A tyrosine on a helix, flanked by small and aliphatic side chains and bordered by charged ones, marked the site on our target, an ArsC family protein. The binder was a nanobody, numbered here straight along its chain rather than by an antibody convention. Every structure and every verdict on binding came from computation, with nothing measured.

The target's sequence was: MNIQIFGTKKSFDTKKAQRYFKERRIKFQFIDLKEKGMSKGELESVMRCVGGIDGVLDRDAKDQDTVALITYLAESQKFEKLLENQQVLREPIVRNGRQATVGYQPDVWKGWE

The nanobody started as: QVQLVESGGGMVQPGGSLRLSCAASGFTFSKRFISWVRRAPGKGPEWVSTILPDGIEKYYADSVKGRFTISRDNAKNTLYLQMNSLKPEDTALYYCARFVKSPKKRGPQPHWGQGTQVTVSS

Here is the predicted structure of the unmutated complex.
Amino acid sequence: MNIQIFGTKKSFDTKKAQRYFKERRIKFQFIDLKEKGMSKGELESVMRCVGGIDGVLDRDAKDQDTVALITYLAESQKFEKLLENQQVLREPIVRNGRQATVGYQPDVWKGWE
Amino acid sequence: QVQLVESGGGMVQPGGSLRLSCAASGFTFSKRFISWVRRAPGKGPEWVSTILPDGIEKYYADSVKGRFTISRDNAKNTLYLQMNSLKPEDTALYYCARFVKSPKKRGPQPHWGQGTQVTVSS
């Protein structure tokens, strides 16, 4: 397993994800989105696992102007804008190599071994 | 009360030009991005263009790039769409739109005016 958890320190569900792997003695890397964003390749990989932009965009994010902009741009323009504005991503994003989840998903992680 | 009032539509020949206006009130226009959306006969809404608050960052649908120019005058609370090289396919009801939070729905929801009709035919 090669677990990466992306989120912010103040997210309840991000803390729960960290606790899930810690309690099971599974090593993981925590990436604080306030300090370092996902790379283009990382975000593309996650989107392939979870149904594109609709799977990663937090429609309830505080920055509703940015959510609206991304929602209503042409499809070809959405990805770059999302990459530039990762404050509107759902959390946590949990990667295991080429697999990924968005949100608190212990039932999926259980099947990862 | 938020109001958006579109104007400047009309009938033009293919290749012609029109300038649409949208008068805004009831919100801080200079702090919000605003969009043009159009609805052709028998079709759903199609996004056309967006301009950010500073008037510099602008986005266009591929179908209108190079022909349409969005602009804003924040002192007059007015949004514009300059439409050049018009085609029959541009025939539609044109709306200006802003997006607002709704307490009952997830994510921002559109708010737009009654629209202004653009008809491109010979």

Trial 1 made two mutations in the binder's CDR3, F99W and P108I. Phe99 had rested against the target's Ala68 and that tyrosine, Tyr72, and Pro108 against its Val67 and Ala68. The pair ranked worse than the start. No reliable pose emerged, so we can only suspect that the larger side chains crowded the helix.

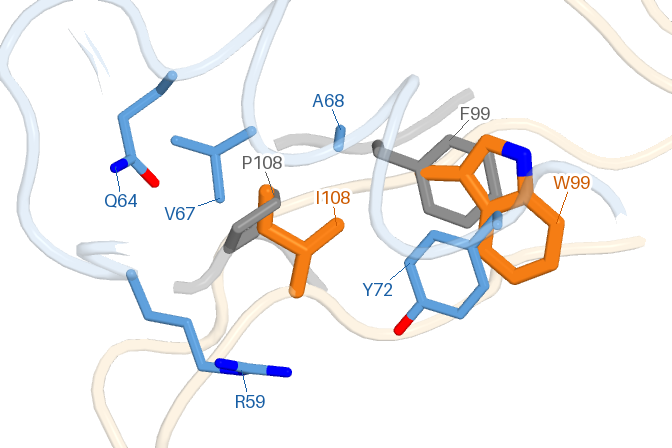
F99W and P108I are shown near target Val67, Ala68 and Tyr72, with old side chains gray, new ones orange and target residues blue. Dashes in these pictures mark polar contacts in a single prediction; the description keeps to bonds found in a majority of the models.

Trial 2 combined K101H, at a CDR3 lysine lying against target Gln64, with P108A, at the proline over Val67 and Ala68. This variant underperformed in silico and could not be placed with confidence. Losing the proline's rigidity or the lysine's reach might have been responsible.

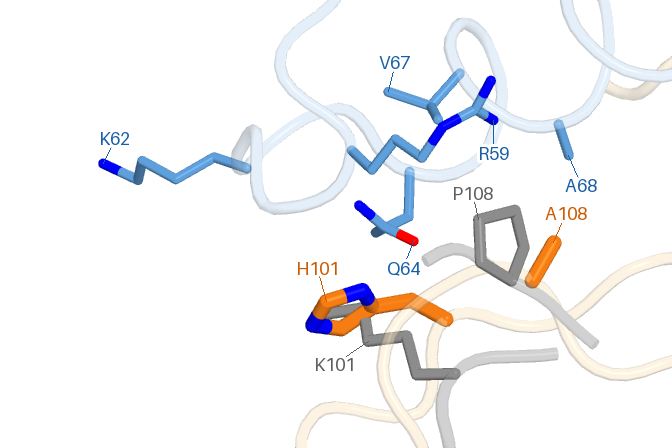
K101H and P108A appear beside target Gln64, Val67 and Ala68.

In trial 3, F99L removed the ring facing target Ala68 and Tyr72, and R106H replaced a CDR3 arginine salt-bridged to target Asp60. The calculation disfavored the result. Its geometry was uncertain, though leucine may have been a poor substitute for a flat aromatic surface.

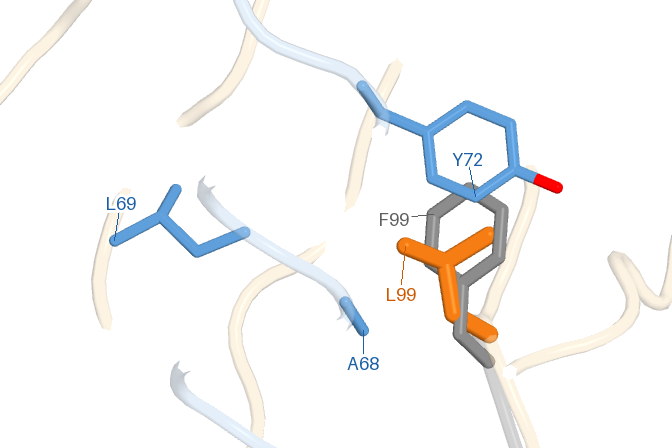
F99L is drawn with target Ala68, Leu69 and Tyr72.

Trial 4 paired R32Y in CDR1 with K101R. The binder's Arg32 had formed a salt bridge with target Asp65, while its Lys101 leaned on Gln64. The mutant was predicted to bind more weakly. There was no dependable pose to inspect, but since position 101 kept its charge, the charge lost at 32 was the more obvious suspect.

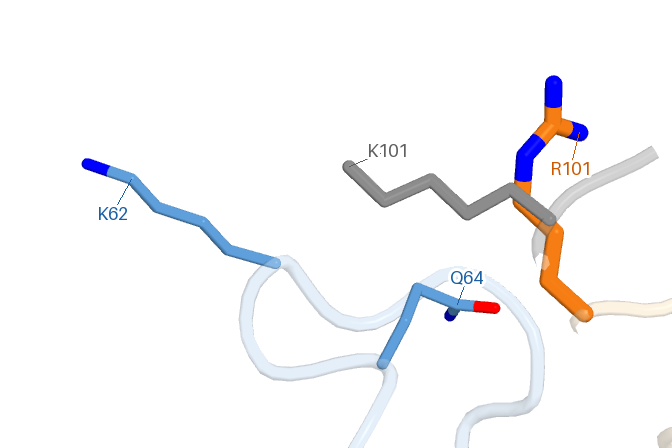
K101R is seen next to target Lys62 and Gln64.

Trial 5 brought E57T, at a CDR2 glutamate paired with target Lys81, and F99D, at the ring on target Ala68 and Tyr72. It ranked far worse, and the binder found no convincing placement. Plausibly, burying a carboxylate against a nonpolar patch was costly, and giving up a salt bridge added to the bill.

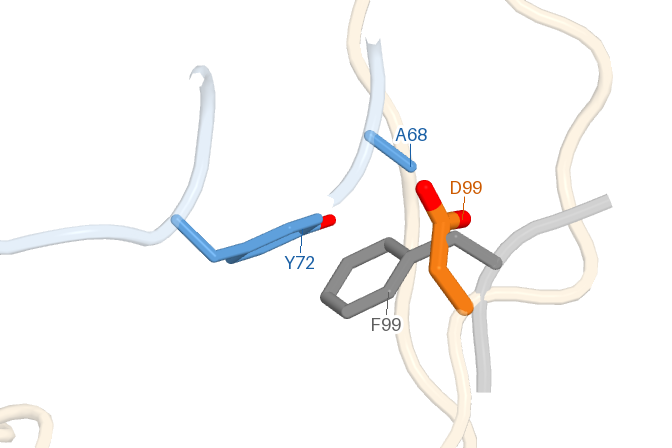
F99D is shown with target Ala68 and Tyr72.

Trial 6 changed two CDR3 neighbors through R106K and G107W. The arginine had paired with target Asp60, and the glycine had made a backbone-to-backbone hydrogen bond with Arg59. The score was essentially unmoved, so the start remained the working design. Trp107 spread across target Asp54, Leu57, Arg59, Val67 and Thr71, and binder Lys105 and Lys106 made backbone hydrogen bonds to Arg59. However, the Asp60 bridge was gone, and binder Glu57 came near the like-charged target Glu84. Gains and losses may have cancelled.

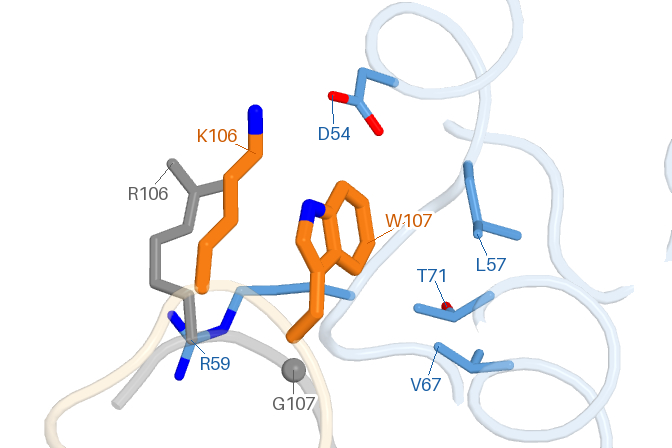
R106K and G107W appear among target Asp54, Leu57, Arg59, Val67 and Thr71, with the old binder overlaid on the new pose.

In trial 7, K31Q altered a CDR1 lysine that grazed target Asp65, and G107L replaced the glycine bonded to Arg59. This ranked about level with the working design and was not kept. Gln31 still grazed Asp65, and Leu107 only brushed target Arg59, Thr71 and Tyr72. Binder Pro108 traded Val67 for Tyr72, Arg106 left Asp60 and sat near Arg59, and Glu57 again approached Glu84. The contacts did not explain why those charge repulsions seemed to cost so little.

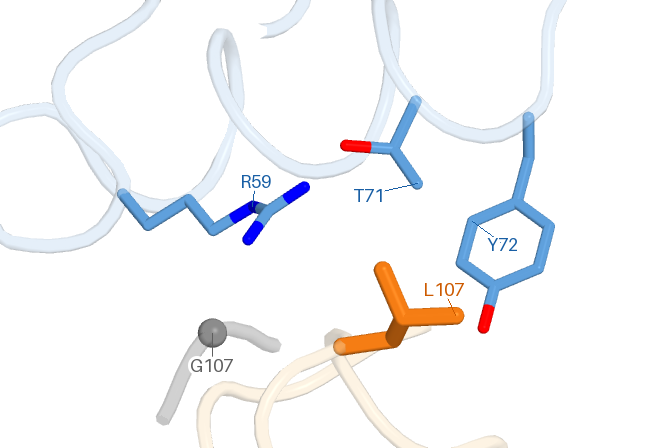
G107L is drawn near target Arg59, Thr71 and Tyr72, with the old binder superimposed on the new pose.

Trial 8 introduced F99Y, at the ring against target Ala68 and Tyr72, and K105G, at a CDR3 lysine with no lasting contact. The variant was predicted to bind more tightly and became the working design. Tyr99 kept both packing partners, and Gly105 made a backbone hydrogen bond to target Asp60. Binder Pro108 also reached Gln64, although Arg106 lost its salt bridge. Glycine may have let the loop turn toward the target while tyrosine preserved the aromatic fit, but the two effects could not be separated.

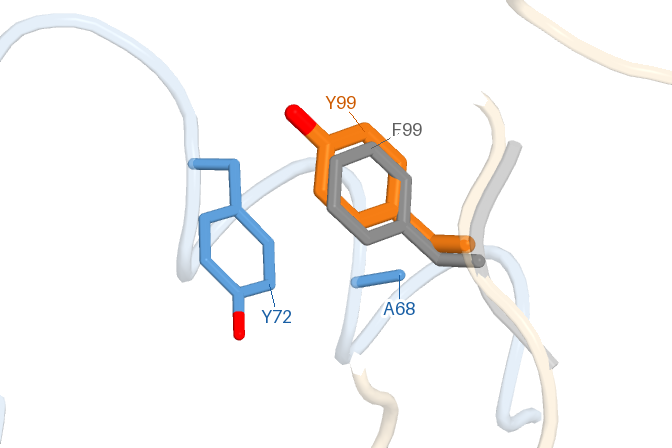
F99Y is seen alongside target Ala68 and Tyr72.

Trial 9 applied R32Y and P108Y. The arginine had been bridging to target Asp65, and the proline now covered Gln64, Val67 and Ala68, with a backbone hydrogen bond to Tyr72. The outcome was far inferior by the score, with no trustworthy pose. A lost charge pair and a bulky ring in a snug spot were both reasonable explanations.

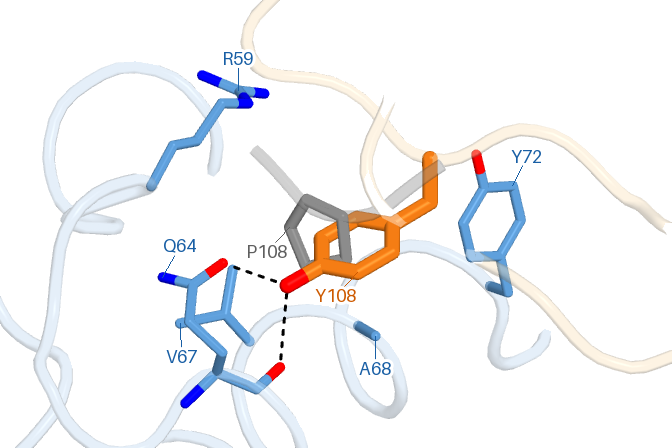
P108Y is shown among target Gln64, Val67, Ala68 and Tyr72.

Trial 10 made L52D, at a CDR2 leucine touching target Leu69, and P103R, at a CDR3 proline without a steady partner. It outperformed the working design in silico, and both mutations were carried forward. Asp52 held no stable contact, and Arg103 merely skimmed target Asp60, but the surroundings shifted. Binder Phe33 left Ala68 and Leu69 and made a backbone hydrogen bond to Asp65. The binder's Thr50 took up Leu69, its Trp47 settled on Tyr72, and its Tyr59 released Gln77. The benefit may have come from this reseating, or from extra positive charge near Asp60.

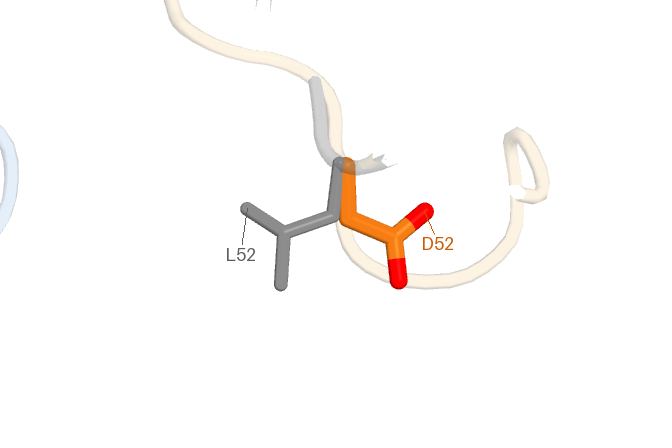
L52D is shown with the old binder overlaid on the new pose and no target residue near enough to draw.

In trial 11, F33H changed the CDR1 ring now lying on target Asp65, and K104R changed a CDR3 lysine in glancing contact with Asp60. The combination ranked worse. His33 retained both the packing and the backbone bond, while Arg104 had no persistent contact. Such small differences left the result largely unexplained.

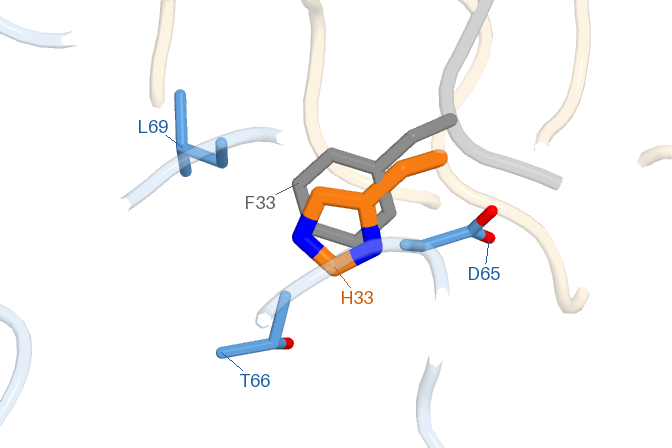
F33H appears beside target Asp65, Thr66 and Leu69.

Trial 12 joined I34M, at a CDR1 residue with no regular target contact, to G107A, at a glycine that by then only brushed target Arg59 and Gln64. The calculation favored this pair, making it the working design. Met34 stayed off the target, and Ala107 lightly touched Arg59 and Thr71. Binder Trp47 gained Leu73, while Pro108 lost Gln64. I would infer an indirect effect, perhaps a steadier loop or altered packing inside the nanobody.

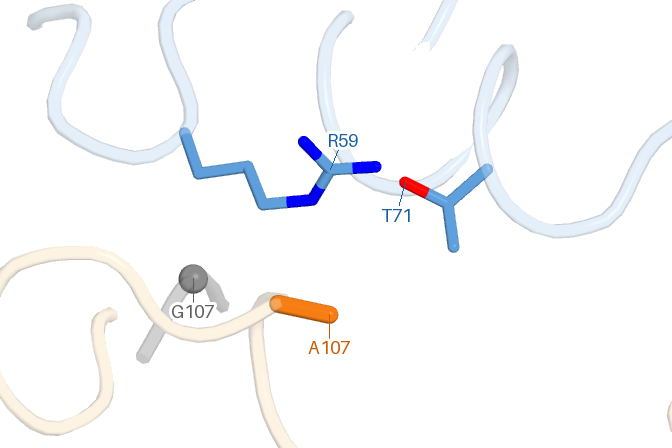
G107A is drawn with target Arg59 and Thr71.

Trial 13 combined R32Y, at the partner of target Asp65, with Y59F in CDR2. Tyr59 had lain against target Leu69, Leu73 and Lys81 and hydrogen-bonded to that lysine. Predicted binding was much weaker, and no pose was secure. Each mutation removed a group that had made a polar contact, so either could have mattered.

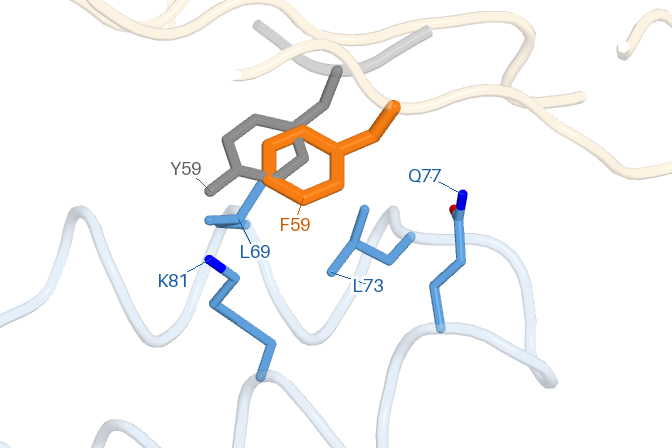
Y59F is seen among target Leu69, Leu73, Gln77 and Lys81.

Trial 14 changed the same tyrosine through Y59H, along with G105T at the glycine bonded to target Asp60. The design underperformed badly in silico. His59 still touched both target leucines but lost Lys81, and Thr105 had no steady contact. Histidine was probably too short to reach the lysine, and branched threonine may have resisted the turn that glycine allowed.

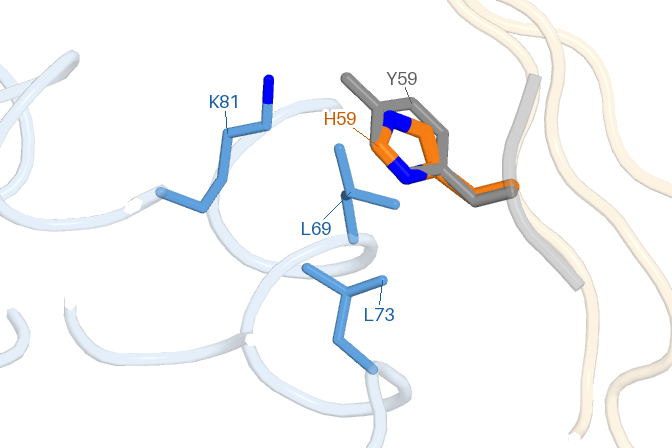
Y59H is shown near target Leu69, Leu73 and Lys81.

In trial 15, G105R replaced that Asp60-bonded glycine, and A107G reverted the alanine lightly touching target Arg59 and Thr71. This proved inferior by the score. Arg105 made no lasting contact, although binder Lys101, Arg106 and Gly107 all picked up polar contacts with Asp60, and Pro108 regained Gln64. Those gains did not account for the decline, which may have reflected the loop's conformational preferences.

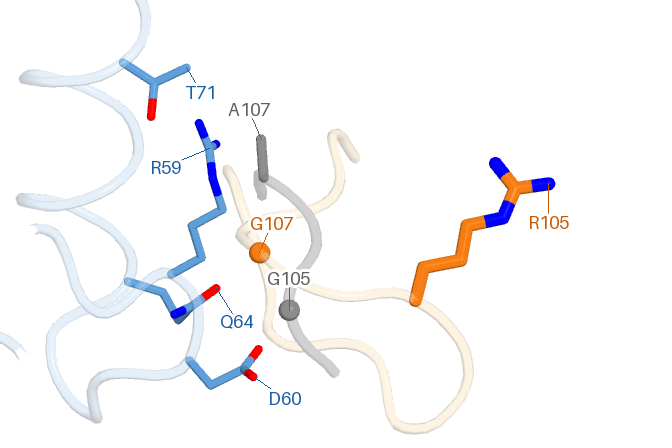
G105R and A107G appear with target Arg59, Asp60, Gln64 and Thr71.

Trial 16 coupled Y99F, at the ring on target Ala68 and Tyr72, with G105R, again at the glycine bonded to Asp60. It was disfavored by the calculation. Phe99 packed as before, and this time Arg105 kept the backbone bond, so the contacts offered no explanation. The missing hydroxyl, the lost glycine or both could have been responsible.

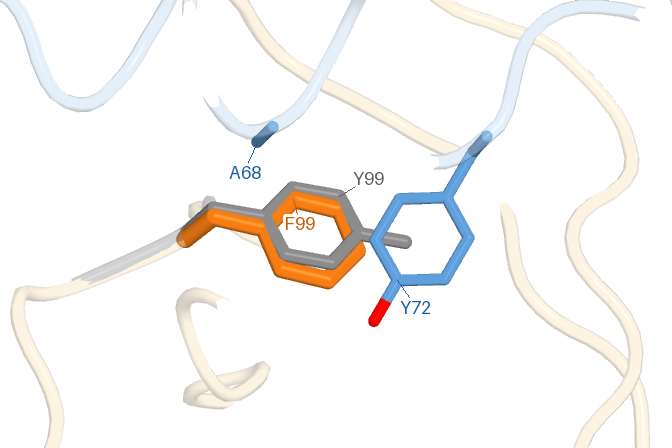
Y99F is drawn beside target Ala68 and Tyr72.

The best design overall was therefore the one from trial 12, carrying I34M, L52D, F99Y, P103R, K105G and G107A. It ranked far better than the start, though its interface was predicted with only moderate confidence.

Its sequence was: QVQLVESGGGMVQPGGSLRLSCAASGFTFSKRFMSWVRRAPGKGPEWVSTIDPDGIEKYYADSVKGRFTISRDNAKNTLYLQMNSLKPEDTALYYCARYVKSRKGRAPQPHWGQGTQVTVSS

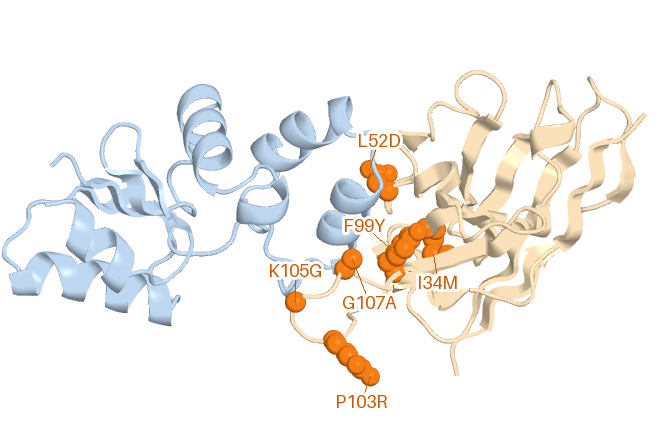
The whole final complex is shown with the target pale blue, the binder pale orange and the side chains that differ from the start as orange spheres.

So what did this target want? At the center, the predictions favored a single aromatic ring at binder position 99, tyrosine in the best design, against target Ala68 and Tyr72, with compact Pro108 over Val67 and Ala68. The binder's Trp47, Thr50 and Tyr59 covered the neighboring nonpolar surface of Leu69, Tyr72 and Leu73. Around the rim, the favored design matched charges and hydrogen bonds: Arg32 and the Phe33 backbone for target Asp65, Glu57 and Tyr59 for target Lys81, and Lys101 and a flexible Gly105 for target Asp60. Binder position 107 tolerated several sizes, with alanine in the best design and no net gain seen in the bulkier variants.

The predictions argued against replacing the binder's Pro108 or Gly105, putting tyrosine at 32, removing the hydroxyl at 59, or placing tryptophan, leucine or especially aspartate at 99. Because the mutations always came in pairs, each of these preferences remains an inference.